The target is a Type I restriction enzyme R protein N-terminal domain-containing protein from a Bacteroidota bacterium.

Target sequence: MKETLYDPVRRRVVVATPEEKVRQGFIHTLLKQGYPLSAIQVEYKVGRGRFDVAVLKQDGSLWLLAECKASSTAAAESQWLRTWAQLRRYAQALPPVHHWVVVWGSHVWCWKADTGQLLEALPPYPA

Starting nanobody, numbered sequentially along the chain: DVQLVESGGGLVQPGGSLRLSCAASESTLSKYFMAWYRQGPGEQRELVAVITTKGKTAYADSVKGRFTISRDNAKNMVYLLMSNLRPEDTAVYYCNRLFAPPWGQGTQVTVSS

Structure prediction before any mutation:
Amino acid sequence: MKETLYDPVRRRVVVATPEEKVRQGFIHTLLKQGYPLSAIQVEYKVGRGRFDVAVLKQDGSLWLLAECKASSTAAAESQWLRTWAQLRRYAQALPPVHHWVVVWGSHVWCWKADTGQLLEALPPYPA
Amino acid sequence: DVQLVESGGGLVQPGGSLRLSCAASESTLSKYFMAWYRQGPGEQRELVAVITTKGKTAYADSVKGRFTISRDNAKNMVYLLMSNLRPEDTAVYYCNRLFAPPWGQGTQVTVSS
Repeated sequence: MKETLYDPVRRRVVVATPEEKVRQGFIHTLLKQGYPLSAIQVEYKVGRGRFDVAVLKQDGSLWLLAECKASSTAAAESQWLRTWAQLRRYAQALPPVHHWVVVWGSHVWCWKADTGQLLEALPPYPA
Repeated sequence: DVQLVESGGGLVQPGGSLRLSCAASESTLSKYFMAWYRQGPGEQRELVAVITTKGKTAYADSVKGRFTISRDNAKNMVYLLMSNLRPEDTAVYYCNRLFAPPWGQGTQVTVSS
């Protein structure tokens, strides 16, 4: 029997794969912090890339782009590097974005895109 | 802005070692994931090593076990110790913050007999 989750962004029940659980946990975190549901996109296509989660500002510009990975054991560090390298490569070809996010199991890293500074917490959604 | 200067490159025989250094002009280097990238002739720039703000490291498969990234936040320095060098390691090496756009001049590493 497959475990399922409700995805409020896509408005449907989805299979609760390990990666989907991470994505939905991140969406819940955003909602709990006051991000409007209407600003959140999943499987967001931009340029030649596709991101697990995107958040748009009111004017349609990109507030954050996020990749979500299920936590894994001994191979995690090389997957982190490949994920980070992929994000860096995409950044060169995308419209400006304010924040890059990687969600890895229970860990969330958020960087300011313009400086590379690691933030201690997700930024608030801009009013 | 943070200015980063790479040094320590040079010509080395296969199997040899080099230590690259990256000096920063700002005392706030501790807030950044720091990285070494390389670009070989006719190739795209490749991420080879990352060190997190907490000192955890990650490496590309092509250099794992041969390269060691380290940082000294008090001195605003990042290092790349390269061992057992191969001709395919020949490249310009760049130090940067993991996601910052601008690139420095880099330091050339050439591995040949």

All structures and binding outcomes here are predicted by a model, and none is measured in an experiment.

Following V50F in the binder's CDR2, predicted binding to the target is sharply reduced. V50 rests against target W84, whereas with phenylalanine the model cannot place the binder reliably. A ring may be too bulky for the space beside this tryptophan. The starting design is kept.

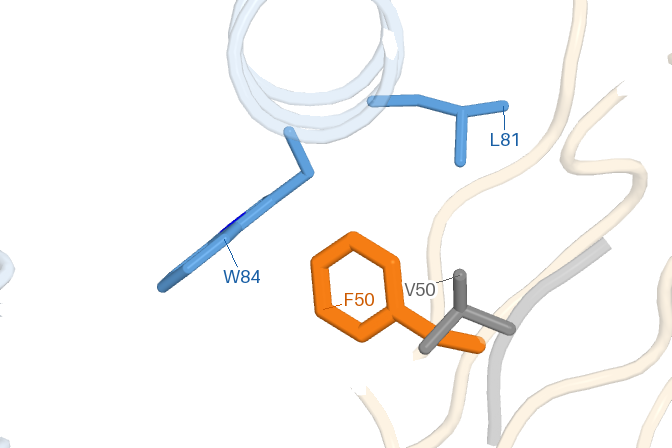
Binder substitution V50F near target L81 and W84, with the old side chain gray, the new one orange and the target's residues blue. In every panel, a dashed line is a polar contact in that particular model; the text counts only contacts that most of the models share.

The CDR3 pair L98I and F99M makes predicted binding much weaker. Binder L98 lies against target W84 and W111, and F99 fills a largely hydrophobic site among target W84, L87, R88, W100 and W111. The candidate has no dependable pose. Both new residues are greasy, so shape may be the problem, though neither can be blamed alone.

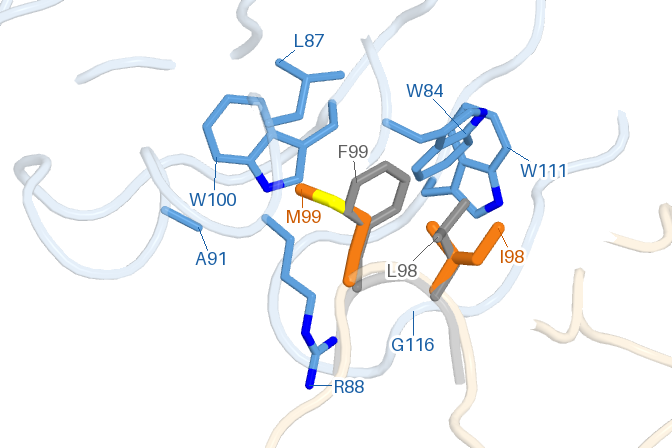
L98I and F99M beside target W84, L87, R88, W100 and W111.

The candidate with K56R and L98E gives a large predicted affinity loss. Binder K56 only grazes target W80, while L98 sits against two target tryptophans. No reliable complex emerges. Putting a carboxylate on that aromatic surface is the likelier cause, but it is not tested separately.

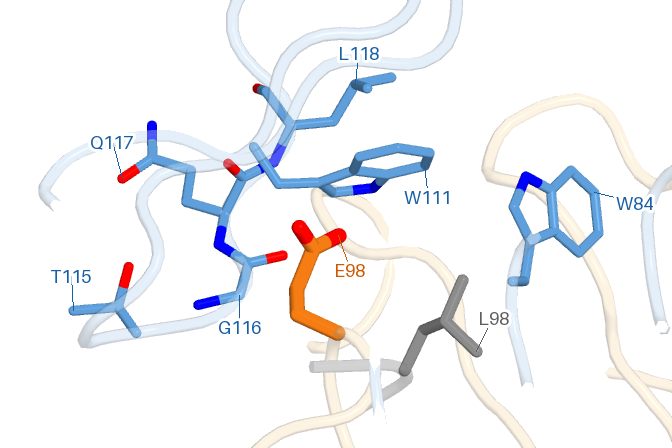
L98E near target W84 and W111, with the variant laid onto the earlier design's pose.

Two changes are made to the binder: T52Y and F99I. The predicted outcome for binding is an improvement. In CDR2, T52 hardly reaches target W84, but Y52 hydrogen-bonds to it and lies against both it and W80. Binder I99 keeps target L87, W100 and W111, gives up W84, and meets R88 through a backbone hydrogen bond. Binder Y59 gains a backbone hydrogen bond to target E77, while binder A58 loosens from target L81 and binder D61 loses its salt bridge to target R82. This pair becomes the best design so far.

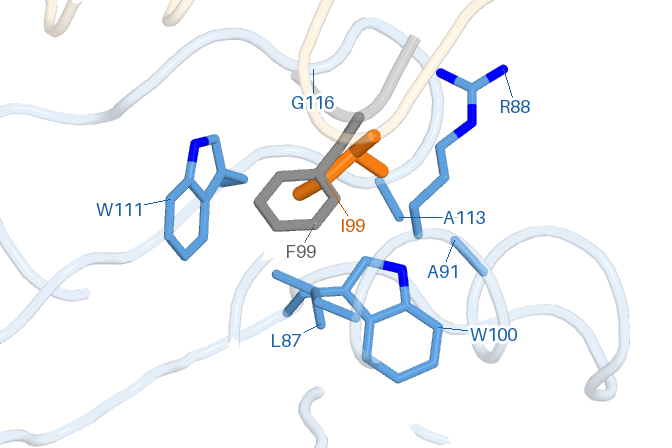
F99I among target L87, R88, W100 and W111.

Predicted binding to the target under Y32F is preserved. This CDR1 ring stays against target G116 and Q117 and adds T115, so the hydroxyl seems dispensable. Binder I99 picks up target G116, and binder Y37 loses target R88. With no clear gain, Y32 stays.

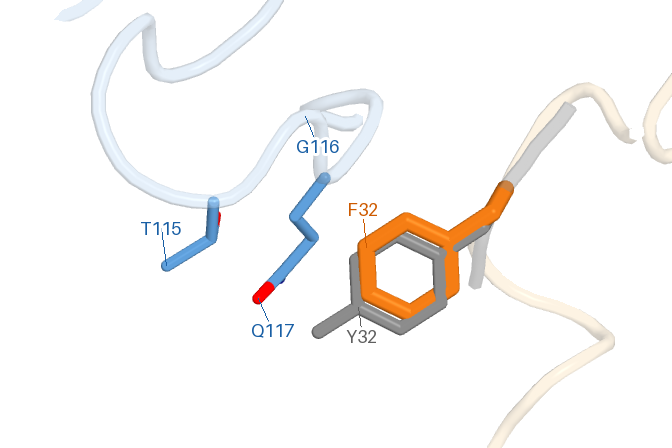
Y32F beside target T115, G116 and Q117.

Following I99F, predicted binding is greatly reduced. The isoleucine's contacts with target L87, R88, W100 and W111 give way to an uncertain pose. This candidate is simply the starting design plus T52Y, so the tyrosine's benefit appears to depend on I99. Perhaps rings at binder positions 52 and 99 cannot both fit around target W84.

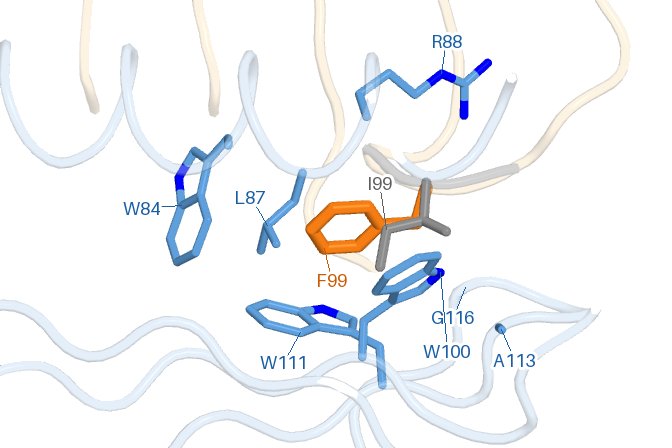
I99F near target W84, L87, W100 and W111.

Together, F33P, V50I and L98F make predicted binding far weaker. Binder F33, in CDR1, spans target W84, W109, W111 and L118; L98 contacts W84, and V50 brushes L81 and W84. The model finds no convincing placement for the candidate. Proline removes a broad aromatic surface while the other substitutions add bulk near W84, and any of them could be responsible.

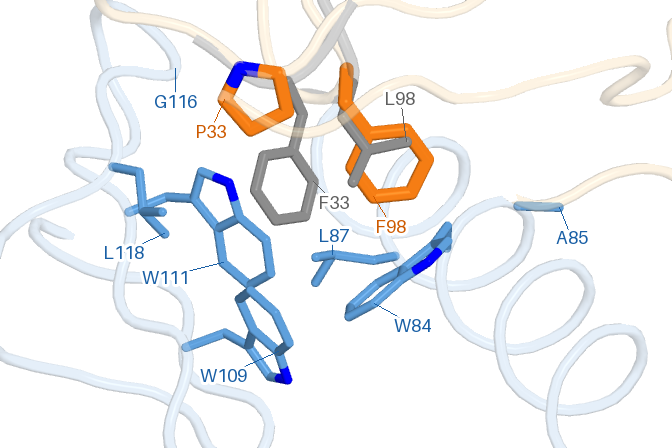
F33P and L98F near target W84, W109, W111 and L118, with the variant laid onto the earlier design's pose.

The candidate with Y32L, I99Y and P101I gives a predicted affinity loss. The binder docks differently, and L32 makes no lasting contact where the tyrosine met target G116 and Q117. Binder Y99 lies against target L81, V102, W109 and W111, away from L87 and W100. Binder I101 only skims target R82, whereas the proline's backbone bonded to R88. The shift cannot be assigned to one substitution.

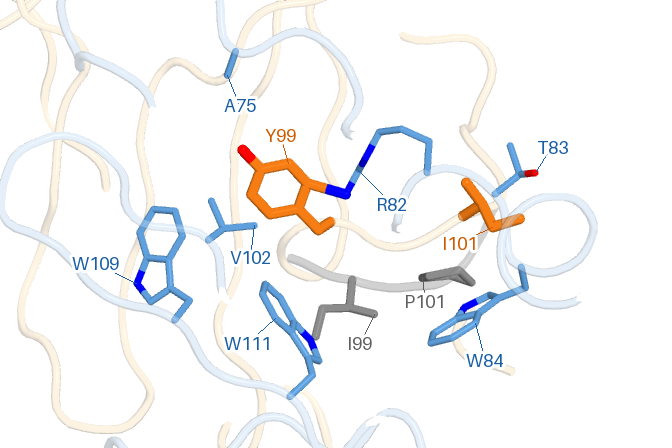
I99Y and P101I near target R82, V102, W109 and W111, with the old binder laid onto the new pose.

A change is made to the binder: N96W. The predicted outcome is a decline in binding. The asparagine at the base of CDR3 scarcely meets target R88, and tryptophan presses against it. However, binder P101 loses its backbone hydrogen bond to R88, and binder Y52 loses target W80. The indole may disturb how the arginine meets the loop.

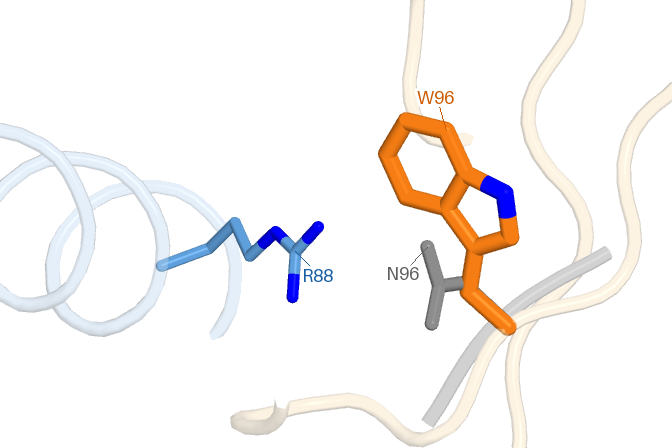
N96W beside target R88.

Predicted binding under I99L is severely impaired. Leucine still reaches target L87, W100 and W111, but it leans on R88 without the backbone hydrogen bond, and binder Y52 loses target W80. These modest differences do not fully explain so large a drop. Isoleucine's branching next to the backbone may help set the loop's shape.

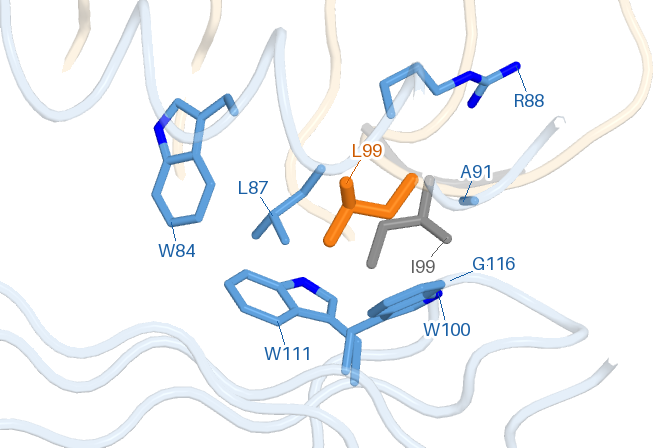
I99L among target L87, R88, W100 and W111.

Following F33W and Y52W, predicted binding is heavily reduced. Binder F33 covers target W84, W109, W111 and L118, and Y52 meets W80 and hydrogen-bonds to W84. With both rings enlarged, the pose is unresolved. Crowding around the target's tryptophans is plausible, from either position.

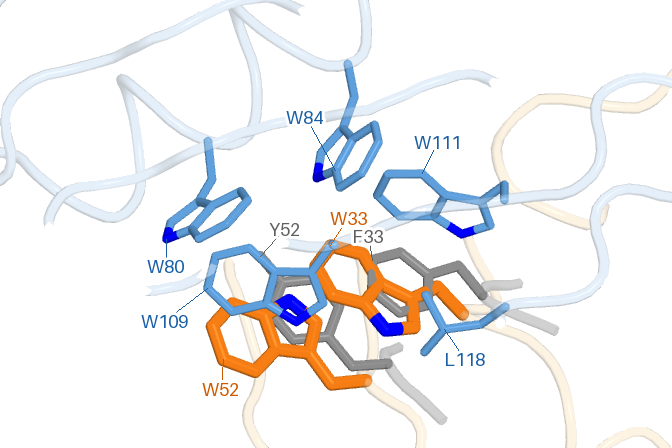
F33W and Y52W near target W80, W84, W109, W111 and L118.

The combination Y52F, N96A and L98I makes predicted binding much weaker. Binder F52 stays against target W80 and W84 but has no hydroxyl, and the hydrogen bond to W84 disappears. Binder A96 is as marginal to target R88 as the asparagine, while I98 keeps W84 and adds a backbone bond to R88.

Binder D61 also gains a hydrogen bond to target S78, but binder K31 loses its backbone pairing with target L118, binder T53 leaves that same residue, and binder I99 leaves target L87. The scattered losses suggest a poorer overall seating, with no single cause isolated.

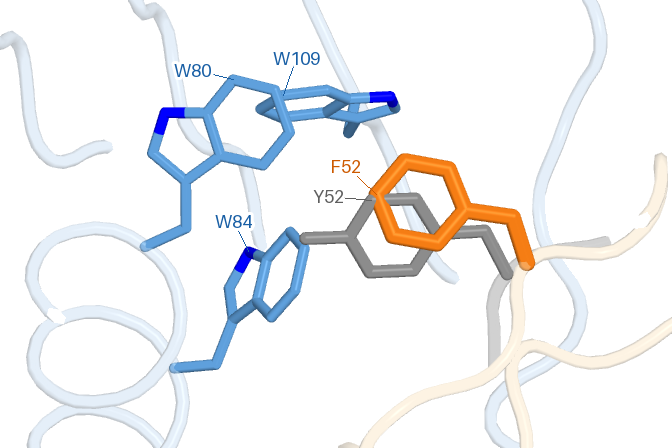
Y52F beside target W80, W84 and W109.

Candidate V50Y gives a large predicted affinity loss. Binder V50 has only light contact with target L81 and W84, yet tyrosine leaves the complex poorly defined. As with phenylalanine, there seems to be no room for a ring here.

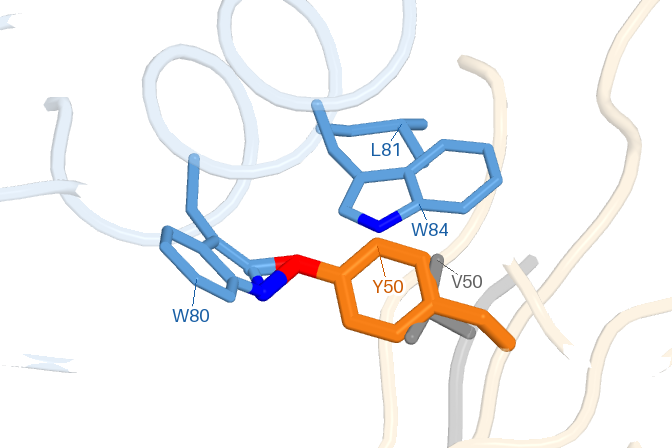
V50Y near target W80, L81 and W84.

A change is made in the binder's CDR3: P101G. The outcome is an improvement in predicted binding. Glycine keeps the backbone hydrogen bond to target R88. Binder L98 adds another to R88 and I99 reaches target G116, although binder Y52 loses target W80. Removing the proline's constraint may let the loop settle around the arginine. This is now the best design so far.

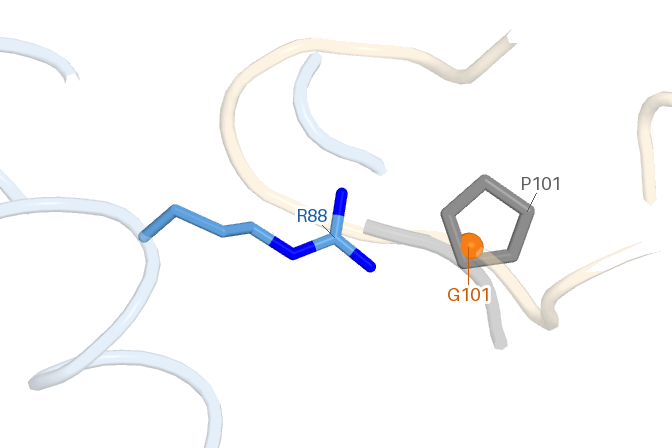
P101G beside target R88.

Predicted binding under K56Y, A58K and R97N is improved. Neither residue at binder position 56 holds a stable contact. Binder A58 is just within reach of target E77 and L81, whereas K58 extends along E77 and W80, bringing a positive charge near the glutamate. Binder N97 keeps the arginine's hydrogen bonds to target R88 and the T115 backbone.

Binder F33, N96 and I99 gain contact with target L118, R88 and A113, respectively, while binder L98 loses its backbone bond to R88. K58 offers the most visible explanation, but it is not tested alone. All three substitutions are carried forward.

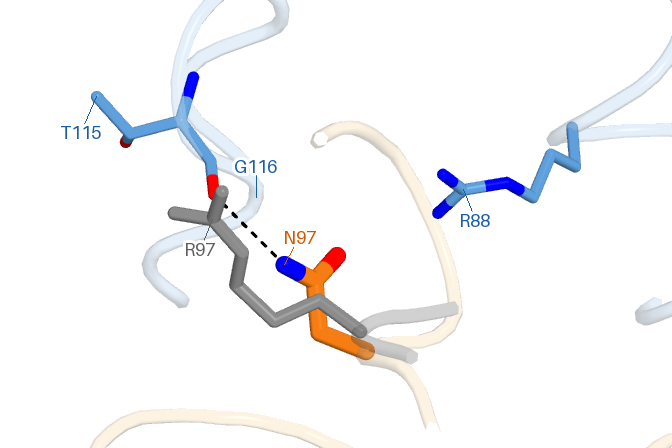
R97N beside target R88, T115 and G116.

Following F33M and A100V, predicted binding is strongly reduced. Binder M33 retains target W111 and L118 but not W84 or W109. Binder V100, like the alanine, touches target T115 and bonds to R88 through its backbone. Binder V50 and Y52 both lose target W84, despite new contacts from binder Y32, Y37 and Y52 to target T115, R88 and W80, respectively. The weakened hold on W84 points toward F33M, without clearing A100V.

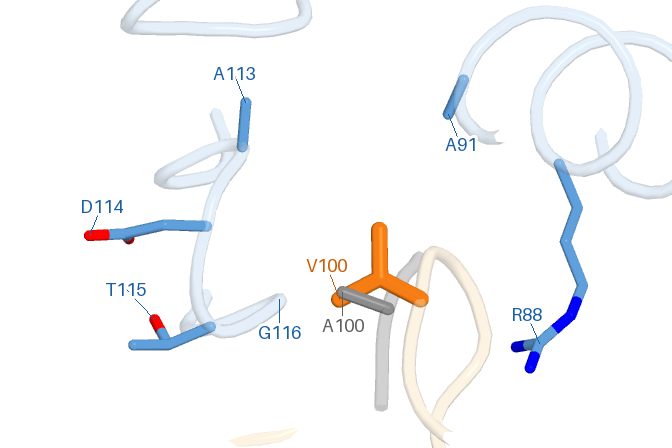
A100V near target R88, A113 and T115.

P102N makes predicted binding far weaker. Binder P102 has only a glancing contact with target R88, yet the asparagine candidate cannot be positioned with confidence. The contacts do not explain this; the proline may be holding the end of CDR3 in shape.

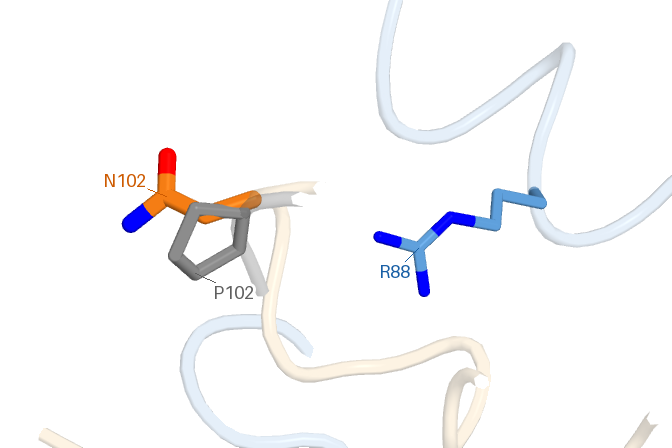
P102N near target R88, with the variant laid onto the earlier design's pose.

The candidate with F33Y, K58R and G101V gives a large predicted affinity loss. Binder F33 lies on the target's tryptophan cluster, K58 on target E77 and W80, and G101 bonds to target R88. No trustworthy pose remains. A hydroxyl on a hydrophobic surface, a bulkier cation or a stiffer loop could each contribute.

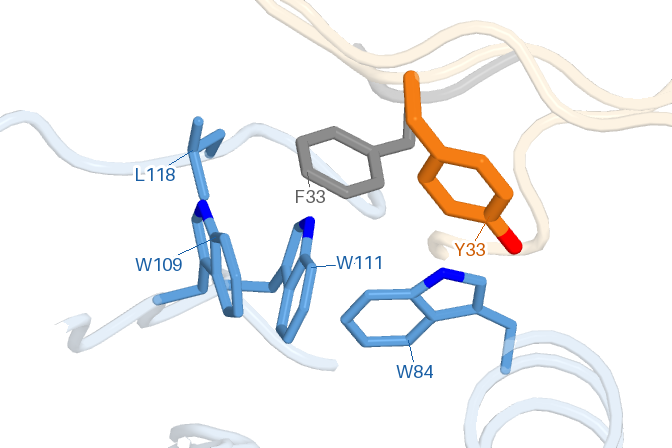
F33Y near target W84, W109, W111 and L118, with the variant laid onto the earlier design's pose.

The best design overall carries T52Y, K56Y, A58K, R97N, F99I and P101G. It is predicted to bind far better than the start, with a confidently modelled interface.

Final sequence: DVQLVESGGGLVQPGGSLRLSCAASESTLSKYFMAWYRQGPGEQRELVAVIYTKGYTKYADSVKGRFTISRDNAKNMVYLLMSNLRPEDTAVYYCNNLIAGPWGQGTQVTVSS

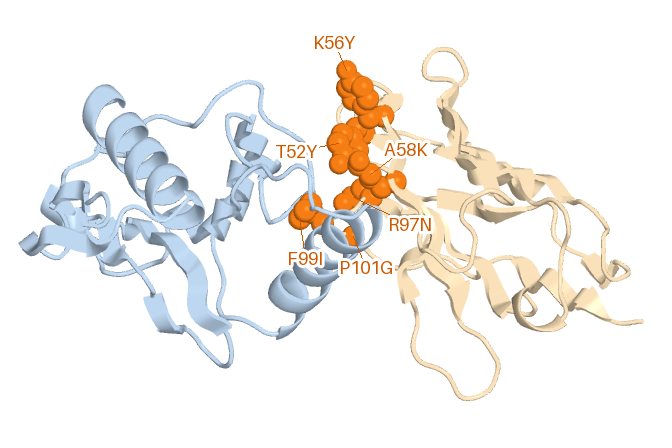
The final complex, with the target pale blue, the binder pale orange and the side chains that differ from the start as orange spheres.

The predictions favor a closely fitted hydrophobic surface around target W84 and W111. On the binder, that means phenylalanine at 33, a small valine at 50, leucines at 47 and 98, and a tyrosine at 52 that hydrogen-bonds to W84. That tyrosine is favored in partnership with isoleucine at 99, which lies against target L87, W111, A113 and G116.

Target R88 is held by backbone hydrogen bonds from binder N97, A100 and G101, with N96 and W103 alongside. The predictions favor glycine at 101 and proline at 102 in this loop. At one edge, binder K31 pairs its backbone with target L118, and either tyrosine or phenylalanine serves at 32. At the other, target E77 meets binder K58, the Y59 backbone and a salt bridge from K64.

The predictions disfavor rings at binder position 50, tryptophan at 96, asparagine at 102, and leucine or phenylalanine at 99 alongside Y52. Every candidate that alters F33 or L98 also fares much worse, though always with other substitutions present. Across these candidates, matching the shape of the target's tryptophan-rich face appears to matter more than adding hydrophobic bulk.